Side-chain recognition between a minibinder and a GYD domain-containing protein

A methionine on a helix of the target, a GYD domain-containing protein, lies at the centre of the site considered here. Its flexible, nonpolar side chain meets several residues of a helical minibinder 81 residues long. All structures and binding effects described below are predicted by computation, and none has been measured.

Target sequence: MALYMTKIKYTADAIKDIAESGSNREEVVRALIEKCGGTLVNFYGMIGQDHHIILITEFDQLSDYMGMVMSGAVGGAVADWKTIQLYTSGDMMSATETYRASKGSYSPPPNN

Starting binder sequence: SEELLRKVVKAFLDIFEAMFRANGEMDRSEEELIAIGEDKARQAVKFLPDEAMEKLGKSREELFQVLKRDLREFIRELKAQ

This is the structural model for those sequences.
Amino acid sequence: MALYMTKIKYTADAIKDIAESGSNREEVVRALIEKCGGTLVNFYGMIGQDHHIILITEFDQLSDYMGMVMSGAVGGAVADWKTIQLYTSGDMMSATETYRASKGSYSPPPNN
Amino acid sequence: SEELLRKVVKAFLDIFEAMFRANGEMDRSEEELIAIGEDKARQAVKFLPDEAMEKLGKSREELFQVLKRDLREFIRELKAQ
């Protein structure tokens, strides 16, 4: 299970089509994400930014997330797409456990 | 990895086919479908995150050339039916 933050920039034509139709973009995107095998956790619009929308999603497999990326590209409404993989506080706690288990195992290069 | 590459290529081709069938575009010429599909492949490669590209073990240009080649073969086979 991995969390992704995705920033989406719509094309000008897509913005016009949304404004004229009143499309519920959150529900459209939720349906797409679910078809790709993921879950939509959050959907927000951004004010004053180059990108318009932030998604927070969960996917079990990277390949499923890549399928969502490809669907976004093929759909034609997206001008730009940025991905930031996220970690939870539980992941951070697990990382600290790995650190404590491995500390003292590293042998740095000797000085001459 | 080779397995991840096969999944990515299959996903792209399946998604592209589903979209042009849903849009009623089966009557477009082979050349038109190839041009559309290559544009979509370029965008898909651009949008993939760096971590995904690292796991594939390919540059974006290398992946694009694989998608481009397999897309052309796919469309030719589809139009030959």

In the starting model this methionine, target M70, is surrounded by V8, F12 and I15 of binder helix 1 and A44 of binder helix 2. Target V74 lies one helical turn away, with target M66 and L62 in the opposite direction and strands running alongside. Each variant makes one change to the current lead, which at first is the starting design.

1. E51K, in binder helix 3, is expected to give a weaker binder and is set aside. The glutamate only grazes target Q85, yet with lysine there is no reliable model of the complex. Reversing the charge may disturb the binder itself, since acidic residues generally suit the start of a helix, but so faint a contact does not explain the result.

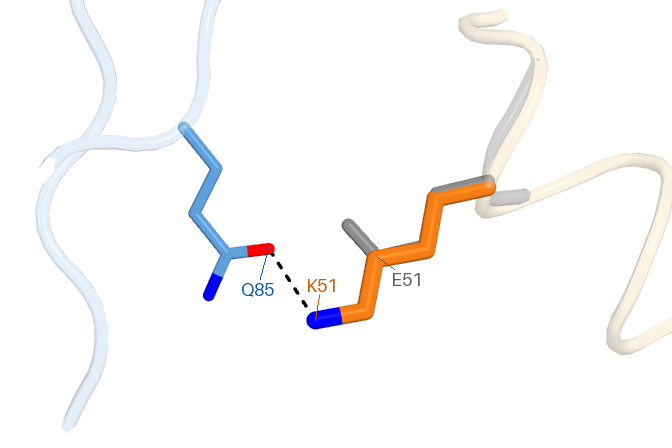
Binder change E51K beside target Q85, with the old side chain in gray, the new one in orange and the target residue in blue. The close-ups each come from a single predicted structure, whose polar contacts are dashed; a bond that most other predictions lack is treated as absent in the text.

2. With A11I in helix 1, the variant is expected to be a stronger binder, and it becomes the current lead. Alanine makes no consistent contact with the target, whereas isoleucine reaches target M70. Binder L48 also picks up that methionine, while binder L4 and L56 lose touch with target S63 and M66, respectively. A fuller nonpolar enclosure of the methionine may account for the gain in this setting.

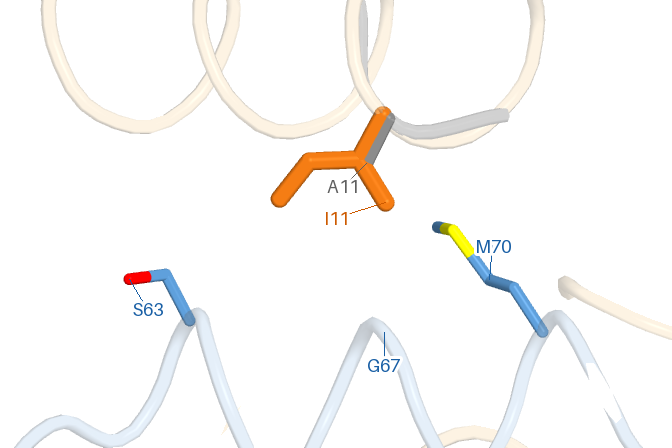
Binder change A11I with target S63, G67 and M70.

3. L48I, in the loop between binder helices 2 and 3, is expected to make a much weaker binder, so leucine stays. The leucine rests against target M66, V69 and M70, while the isoleucine variant cannot be placed with confidence. The two side chains are equal in size, which points to shape: isoleucine branches next to the backbone and may fit poorly where leucine's forked tip meets the target helix.

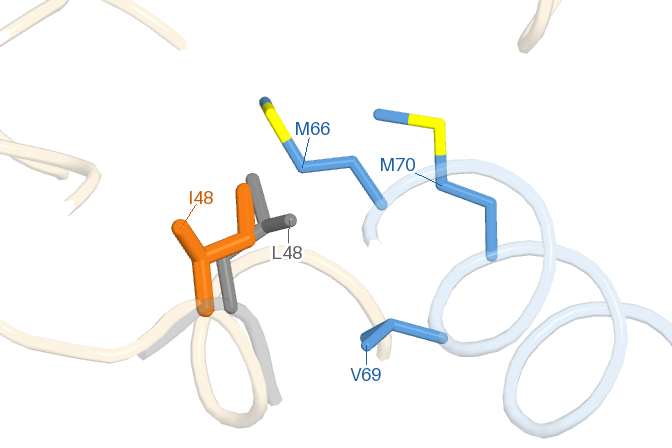
Binder change L48I, superimposed on the earlier pose, with target M66, V69 and M70.

4. A stronger binder is expected from M19N in helix 1, and the change joins A11I in the current lead. Methionine and asparagine both touch target V74, so the contacts leave the gain unexplained. One possibility is that a short polar side chain sits more comfortably at this edge of the site, where the target helix ends.

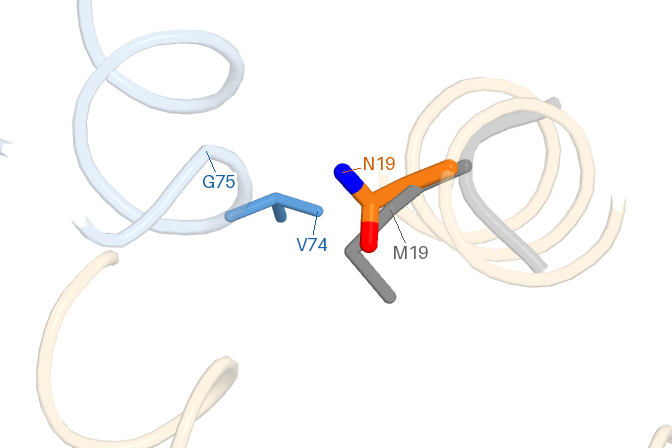
Binder change M19N near target V74 and G75.

5. The helix 3 variant K55E is expected to be a stronger binder, and the current lead becomes A11I+M19N+K55E. Both lysine and glutamate lie against target L62, presumably through the hydrocarbon parts of their side chains, and no new salt bridge appears. Together with E51K, this suggests a preference for acidic over basic residues on this stretch of the binder, although the contacts do not reveal why.

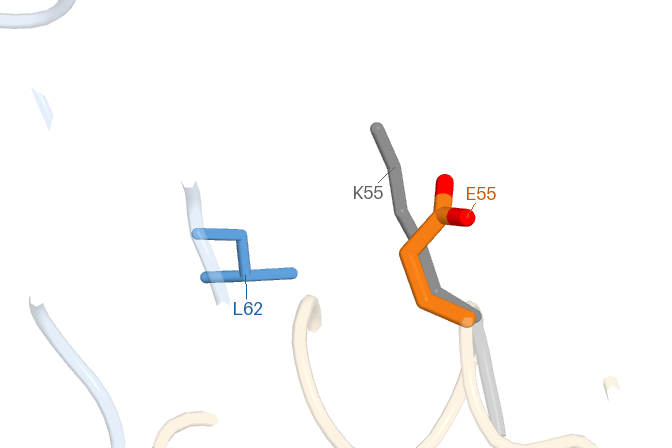
Binder change K55E beside target L62.

6. F47K, in helix 2, is expected to yield a far weaker binder and is dropped. The phenylalanine spans target A73 on the helix, V78 in the following loop, and A79, D80 and W81 on the strand. With lysine, no dependable bound arrangement emerges. Although target D80 offers an opposite charge, a flexible cation probably cannot replace the broad, rigid surface of the ring.

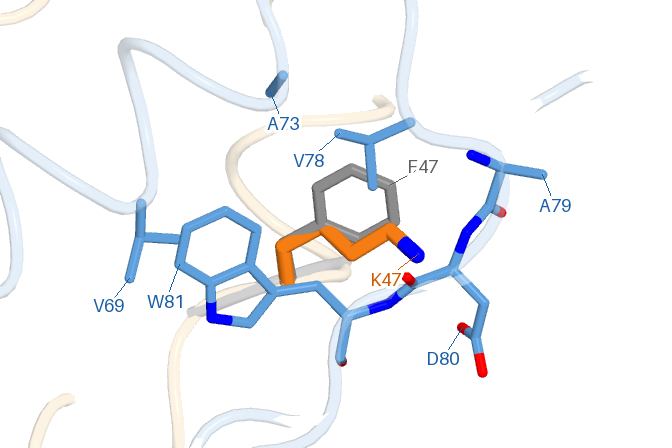
Binder change F47K, superimposed on the earlier pose, with target A73, V78, A79, D80 and W81.

7. For the loop change P49L, the expectation is a much weaker binder, and proline is retained. Proline contacts target Y65 and T83. Leucine keeps both and adds target Y4, which shows that touching more residues need not help. The likely cost lies in the binder's backbone, where the proline ring restricts rotation and may hold the loop in a shape suited to the target.

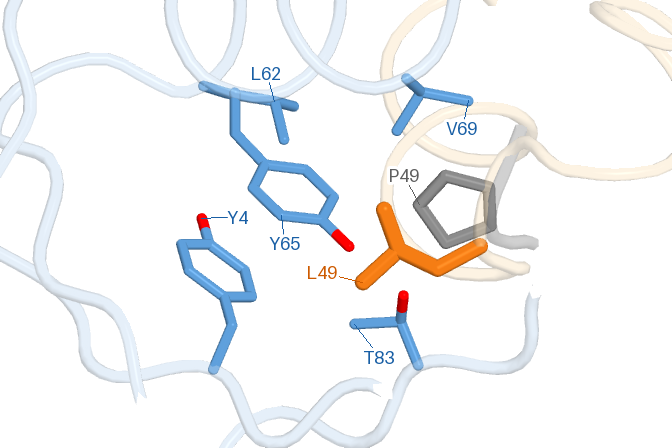
Binder change P49L with target Y4, Y65 and T83.

8. F12I in helix 1 is expected to produce a much weaker binder and is not kept. The aromatic ring bridges target M70 and V74, on successive turns of the helix, whereas the isoleucine variant has no trustworthy placement. Nonpolar character alone seems insufficient here, perhaps because the shorter, branched side chain cannot cover both residues.

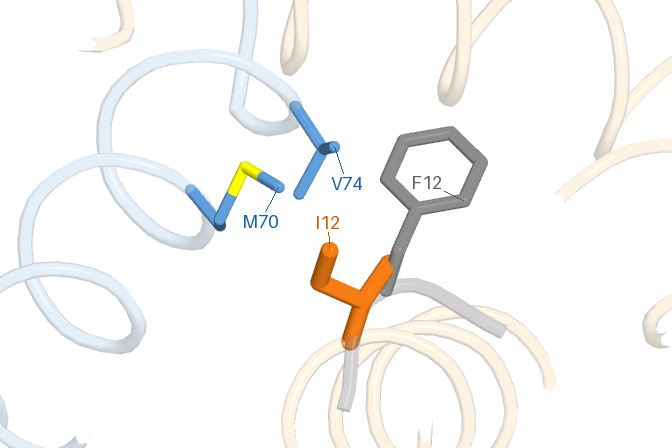
Binder change F12I with target M70 and V74.

9. A weaker binder is expected when helix 3 carries L56S, so the current lead stands. In that lead, binder L56 is again in contact with target M66. Serine makes no lasting contact with the target, although binder L4 now reaches the same methionine. The new contact apparently falls short of replacing the nonpolar cover that the lost leucine supplies.

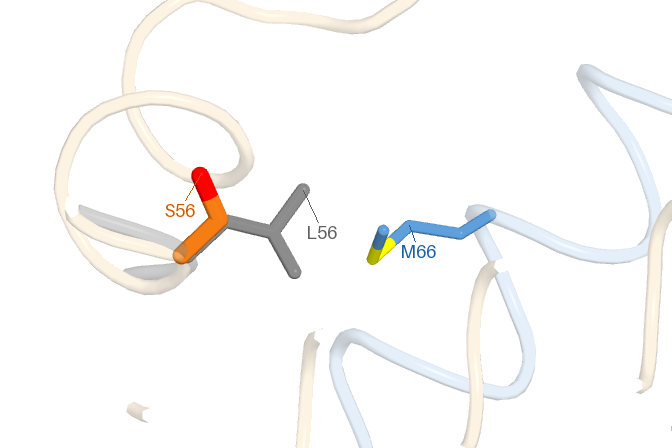
Binder change L56S beside target M66.

10. The variant with A52F in helix 3 is expected to be a far weaker binder and is set aside. Alanine sits against target M66, and phenylalanine touches both this residue and target L62. Meanwhile binder P49 loses target Y65, and binder L56 loses target M66. The ring plausibly acts as a wedge, displacing its neighbours where a methyl group allows close approach.

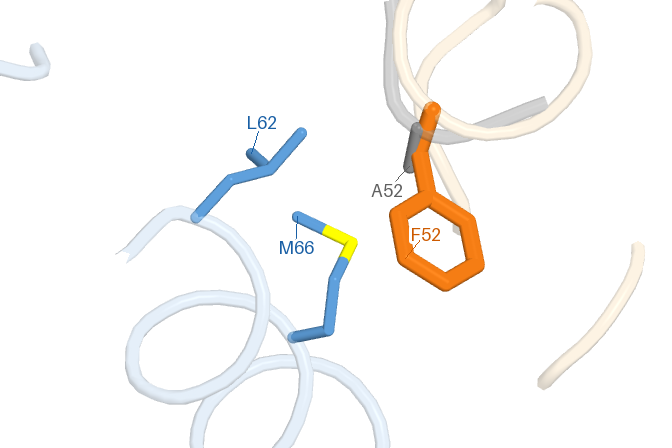
Binder change A52F with target L62 and M66.

11. P49V, in the loop, is expected to give a much weaker binder, and proline again stays. Valine preserves the contacts with target Y65 and T83. Elsewhere, binder K46 gains a salt bridge to target D80, and binder F47 loses target A79. Since compact valine and larger leucine both fare poorly, loss of proline's backbone constraint is a more consistent explanation than bulk.

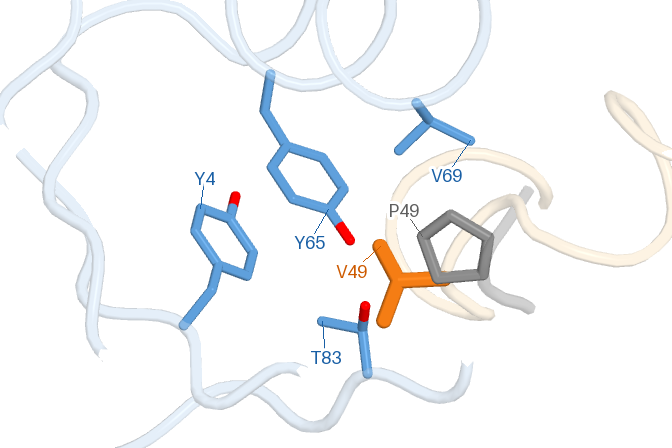
Binder change P49V with target Y4, Y65, V69 and T83.

12. With I15V in helix 1, the variant is expected to bind about as well as the current lead, which remains in place. Isoleucine touches target G67, M70, S71 and V74, while valine, one carbon smaller, keeps only the last two. The missing contacts seem to contribute little, possibly because other helix 1 side chains already cover target M70.

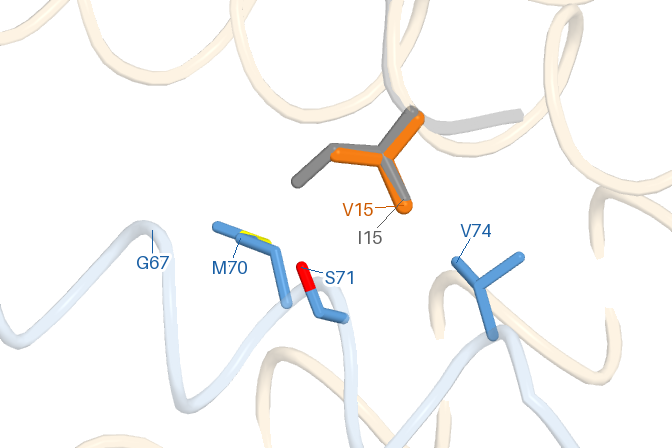
Binder change I15V with target G67, M70, S71 and V74.

13. K40L in helix 2 is expected to make a far weaker binder and is discarded. Lysine lies along target V74 and donates a hydrogen bond to its backbone, near the end of the helix, where carbonyl groups often lack partners. Leucine cannot form that bond. The binder adopts a different pose, with its L40 against target L62 and M66, suggesting that the lysine helps set its position on the target.

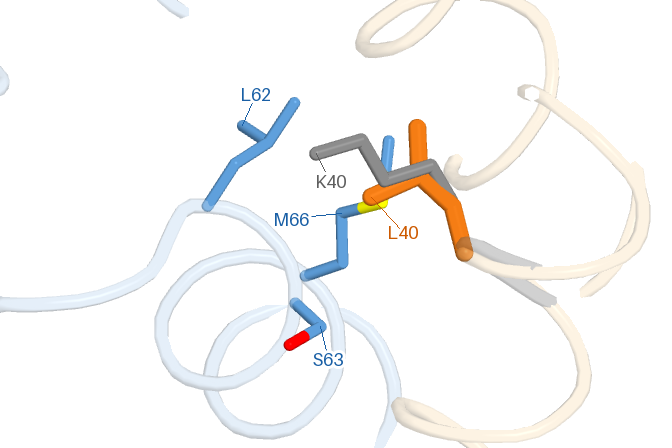
Binder change K40L, with the old binder superimposed on the new pose, near target L62, S63 and M66.

14. A much weaker binder is expected from the loop change L48V, which is not adopted. In the current lead the leucine contacts target M66 and V69, but with valine the bound position becomes uncertain. Valine shares isoleucine's branch next to the backbone and is smaller still. Both results support the inference that this position depends on leucine's reach and shape.

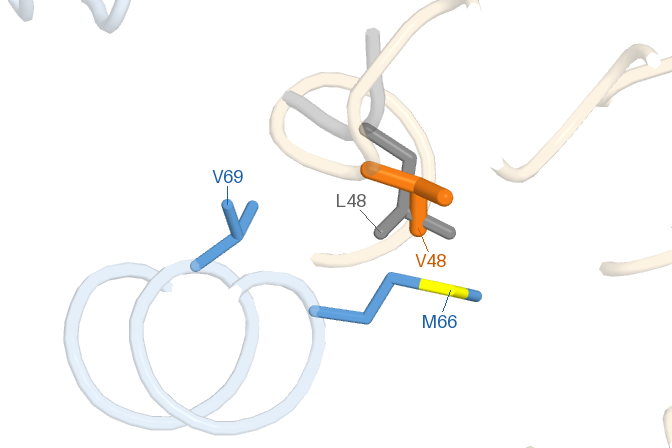
Binder change L48V, superimposed on the earlier pose, with target M66 and V69.

15. I15L in helix 1 leaves the expected binding essentially unchanged, and isoleucine is retained. Leucine keeps target M70 and V74 but gives up target G67 and S71, while binder L4 gains a contact with target M66. With valine and leucine both tolerated, binder position 15 appears to accept aliphatic side chains of several shapes, in contrast to binder position 48.

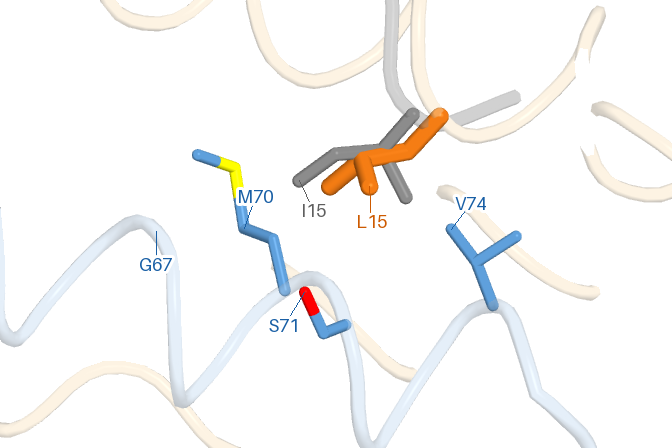
Binder change I15L with target G67, M70, S71 and V74.

16. The helix 2 variant K40F is expected to be a much weaker binder, so lysine stays. Phenylalanine touches target V74 and adds target G75, but the backbone hydrogen bond is gone. Binder F12 also loses target V74, and binder I15 loses target G67. The ring may cover a polar backbone group without satisfying it, while unsettling the packing of binder helix 1.

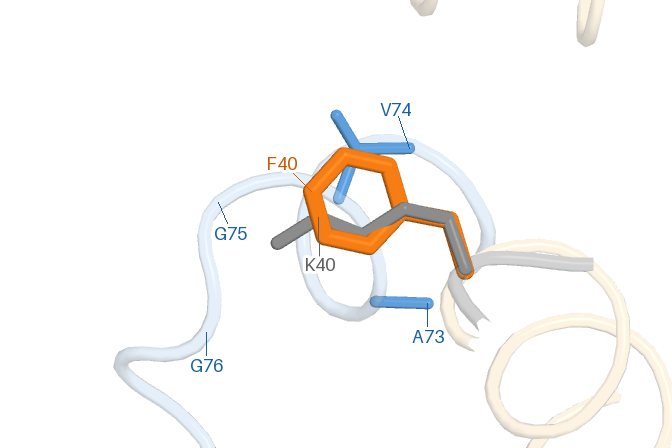
Binder change K40F with target A73, V74, G75 and G76.

17. For K40W, at the same position, a far weaker binder is expected, and the current lead holds. Tryptophan contacts target V74 and G75 without reproducing lysine's hydrogen bond, despite having a donor in its ring, and binder I15 loses target G67. Leucine, phenylalanine and tryptophan differ in size and shape but all forfeit this bond, making its loss the likeliest common cause.

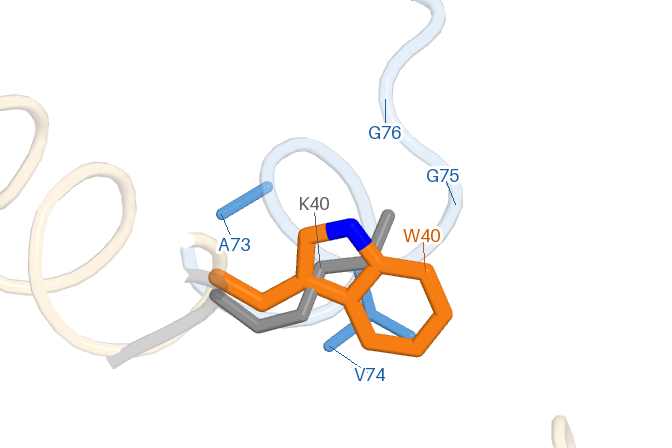
Binder change K40W with target A73, V74, G75 and G76.

18. N19Q in helix 1 is expected to result in a much weaker binder and is dropped. Both amides touch target V74, and the only contact lost is between binder I15 and target G67. That hardly explains so large an effect, since I15V and I15L lose it without penalty. Length may matter, as glutamine and methionine both extend farther than asparagine and both fare worse.

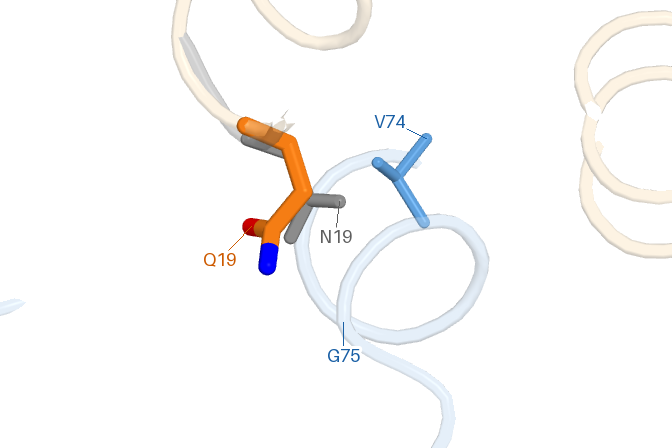
Binder change N19Q near target V74 and G75.

19. I11A, which restores the starting residue in helix 1, is expected to give a binder of about equal strength, and the current lead keeps isoleucine. The contact with target M70 dwindles to a light touch, binder K7 loses target S63, and binder I15 loses target G67. The earlier advantage of isoleucine is not evident with M19N+K55E present, so it may depend on the rest of the binder or be less secure than it first appears.

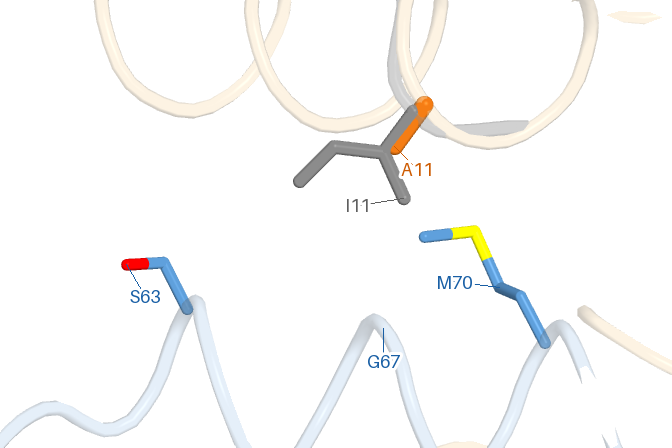
Binder change I11A with target S63, G67 and M70.

The best design of the series carries A11I+M19N+K55E. It is expected to be a much stronger binder than the starting design, and its interface is modelled with confidence.

Final binder sequence: SEELLRKVVKIFLDIFEANFRANGEMDRSEEELIAIGEDKARQAVKFLPDEAMEELGKSREELFQVLKRDLREFIRELKAQ

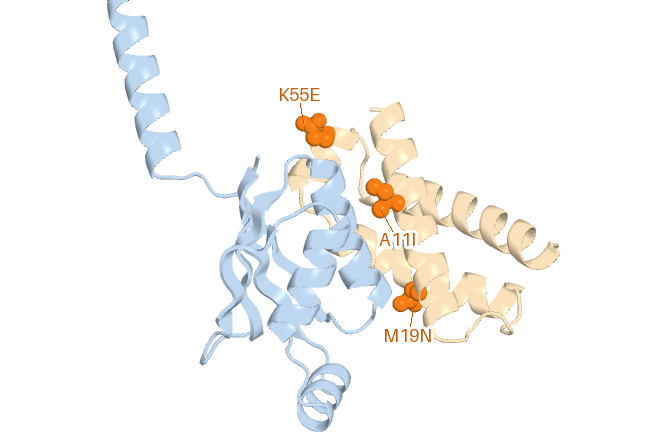
The whole final complex, with the target in pale blue, the binder in pale orange and the side chains of A11I+M19N+K55E as orange spheres.

For this target, the predictions favor a closely fitted nonpolar surface over the helix bearing target M66, M70 and V74. Aromatic rings suit binder F12, which bridges target M70 and V74, and binder F47, which reaches from the target helix to the strand. The binder's loop does best with leucine at 48 and proline at 49, and its helix 3 with a small alanine at 52 and a nonpolar leucine at 56 against target M66. Binder positions 11 and 15 allow more freedom: alanine serves about as well as isoleucine at the first in the final design, as do valine and leucine at the second.

Around this core, the predictions favor particular polar residues on the binder: lysine at 40 to hydrogen bond with the backbone of target V74, a short asparagine at 19, and glutamate over lysine at 51 and 55. They disfavor replacing either aromatic ring as tried here, branching next to the backbone at 48, removing the proline, adding bulk at 52, lengthening the side chain at 19, putting a small polar residue at 56, or making position 40 nonpolar. Several of these changes touch additional target residues and are still expected to weaken binding, so a new contact is best weighed against the fit it may disturb.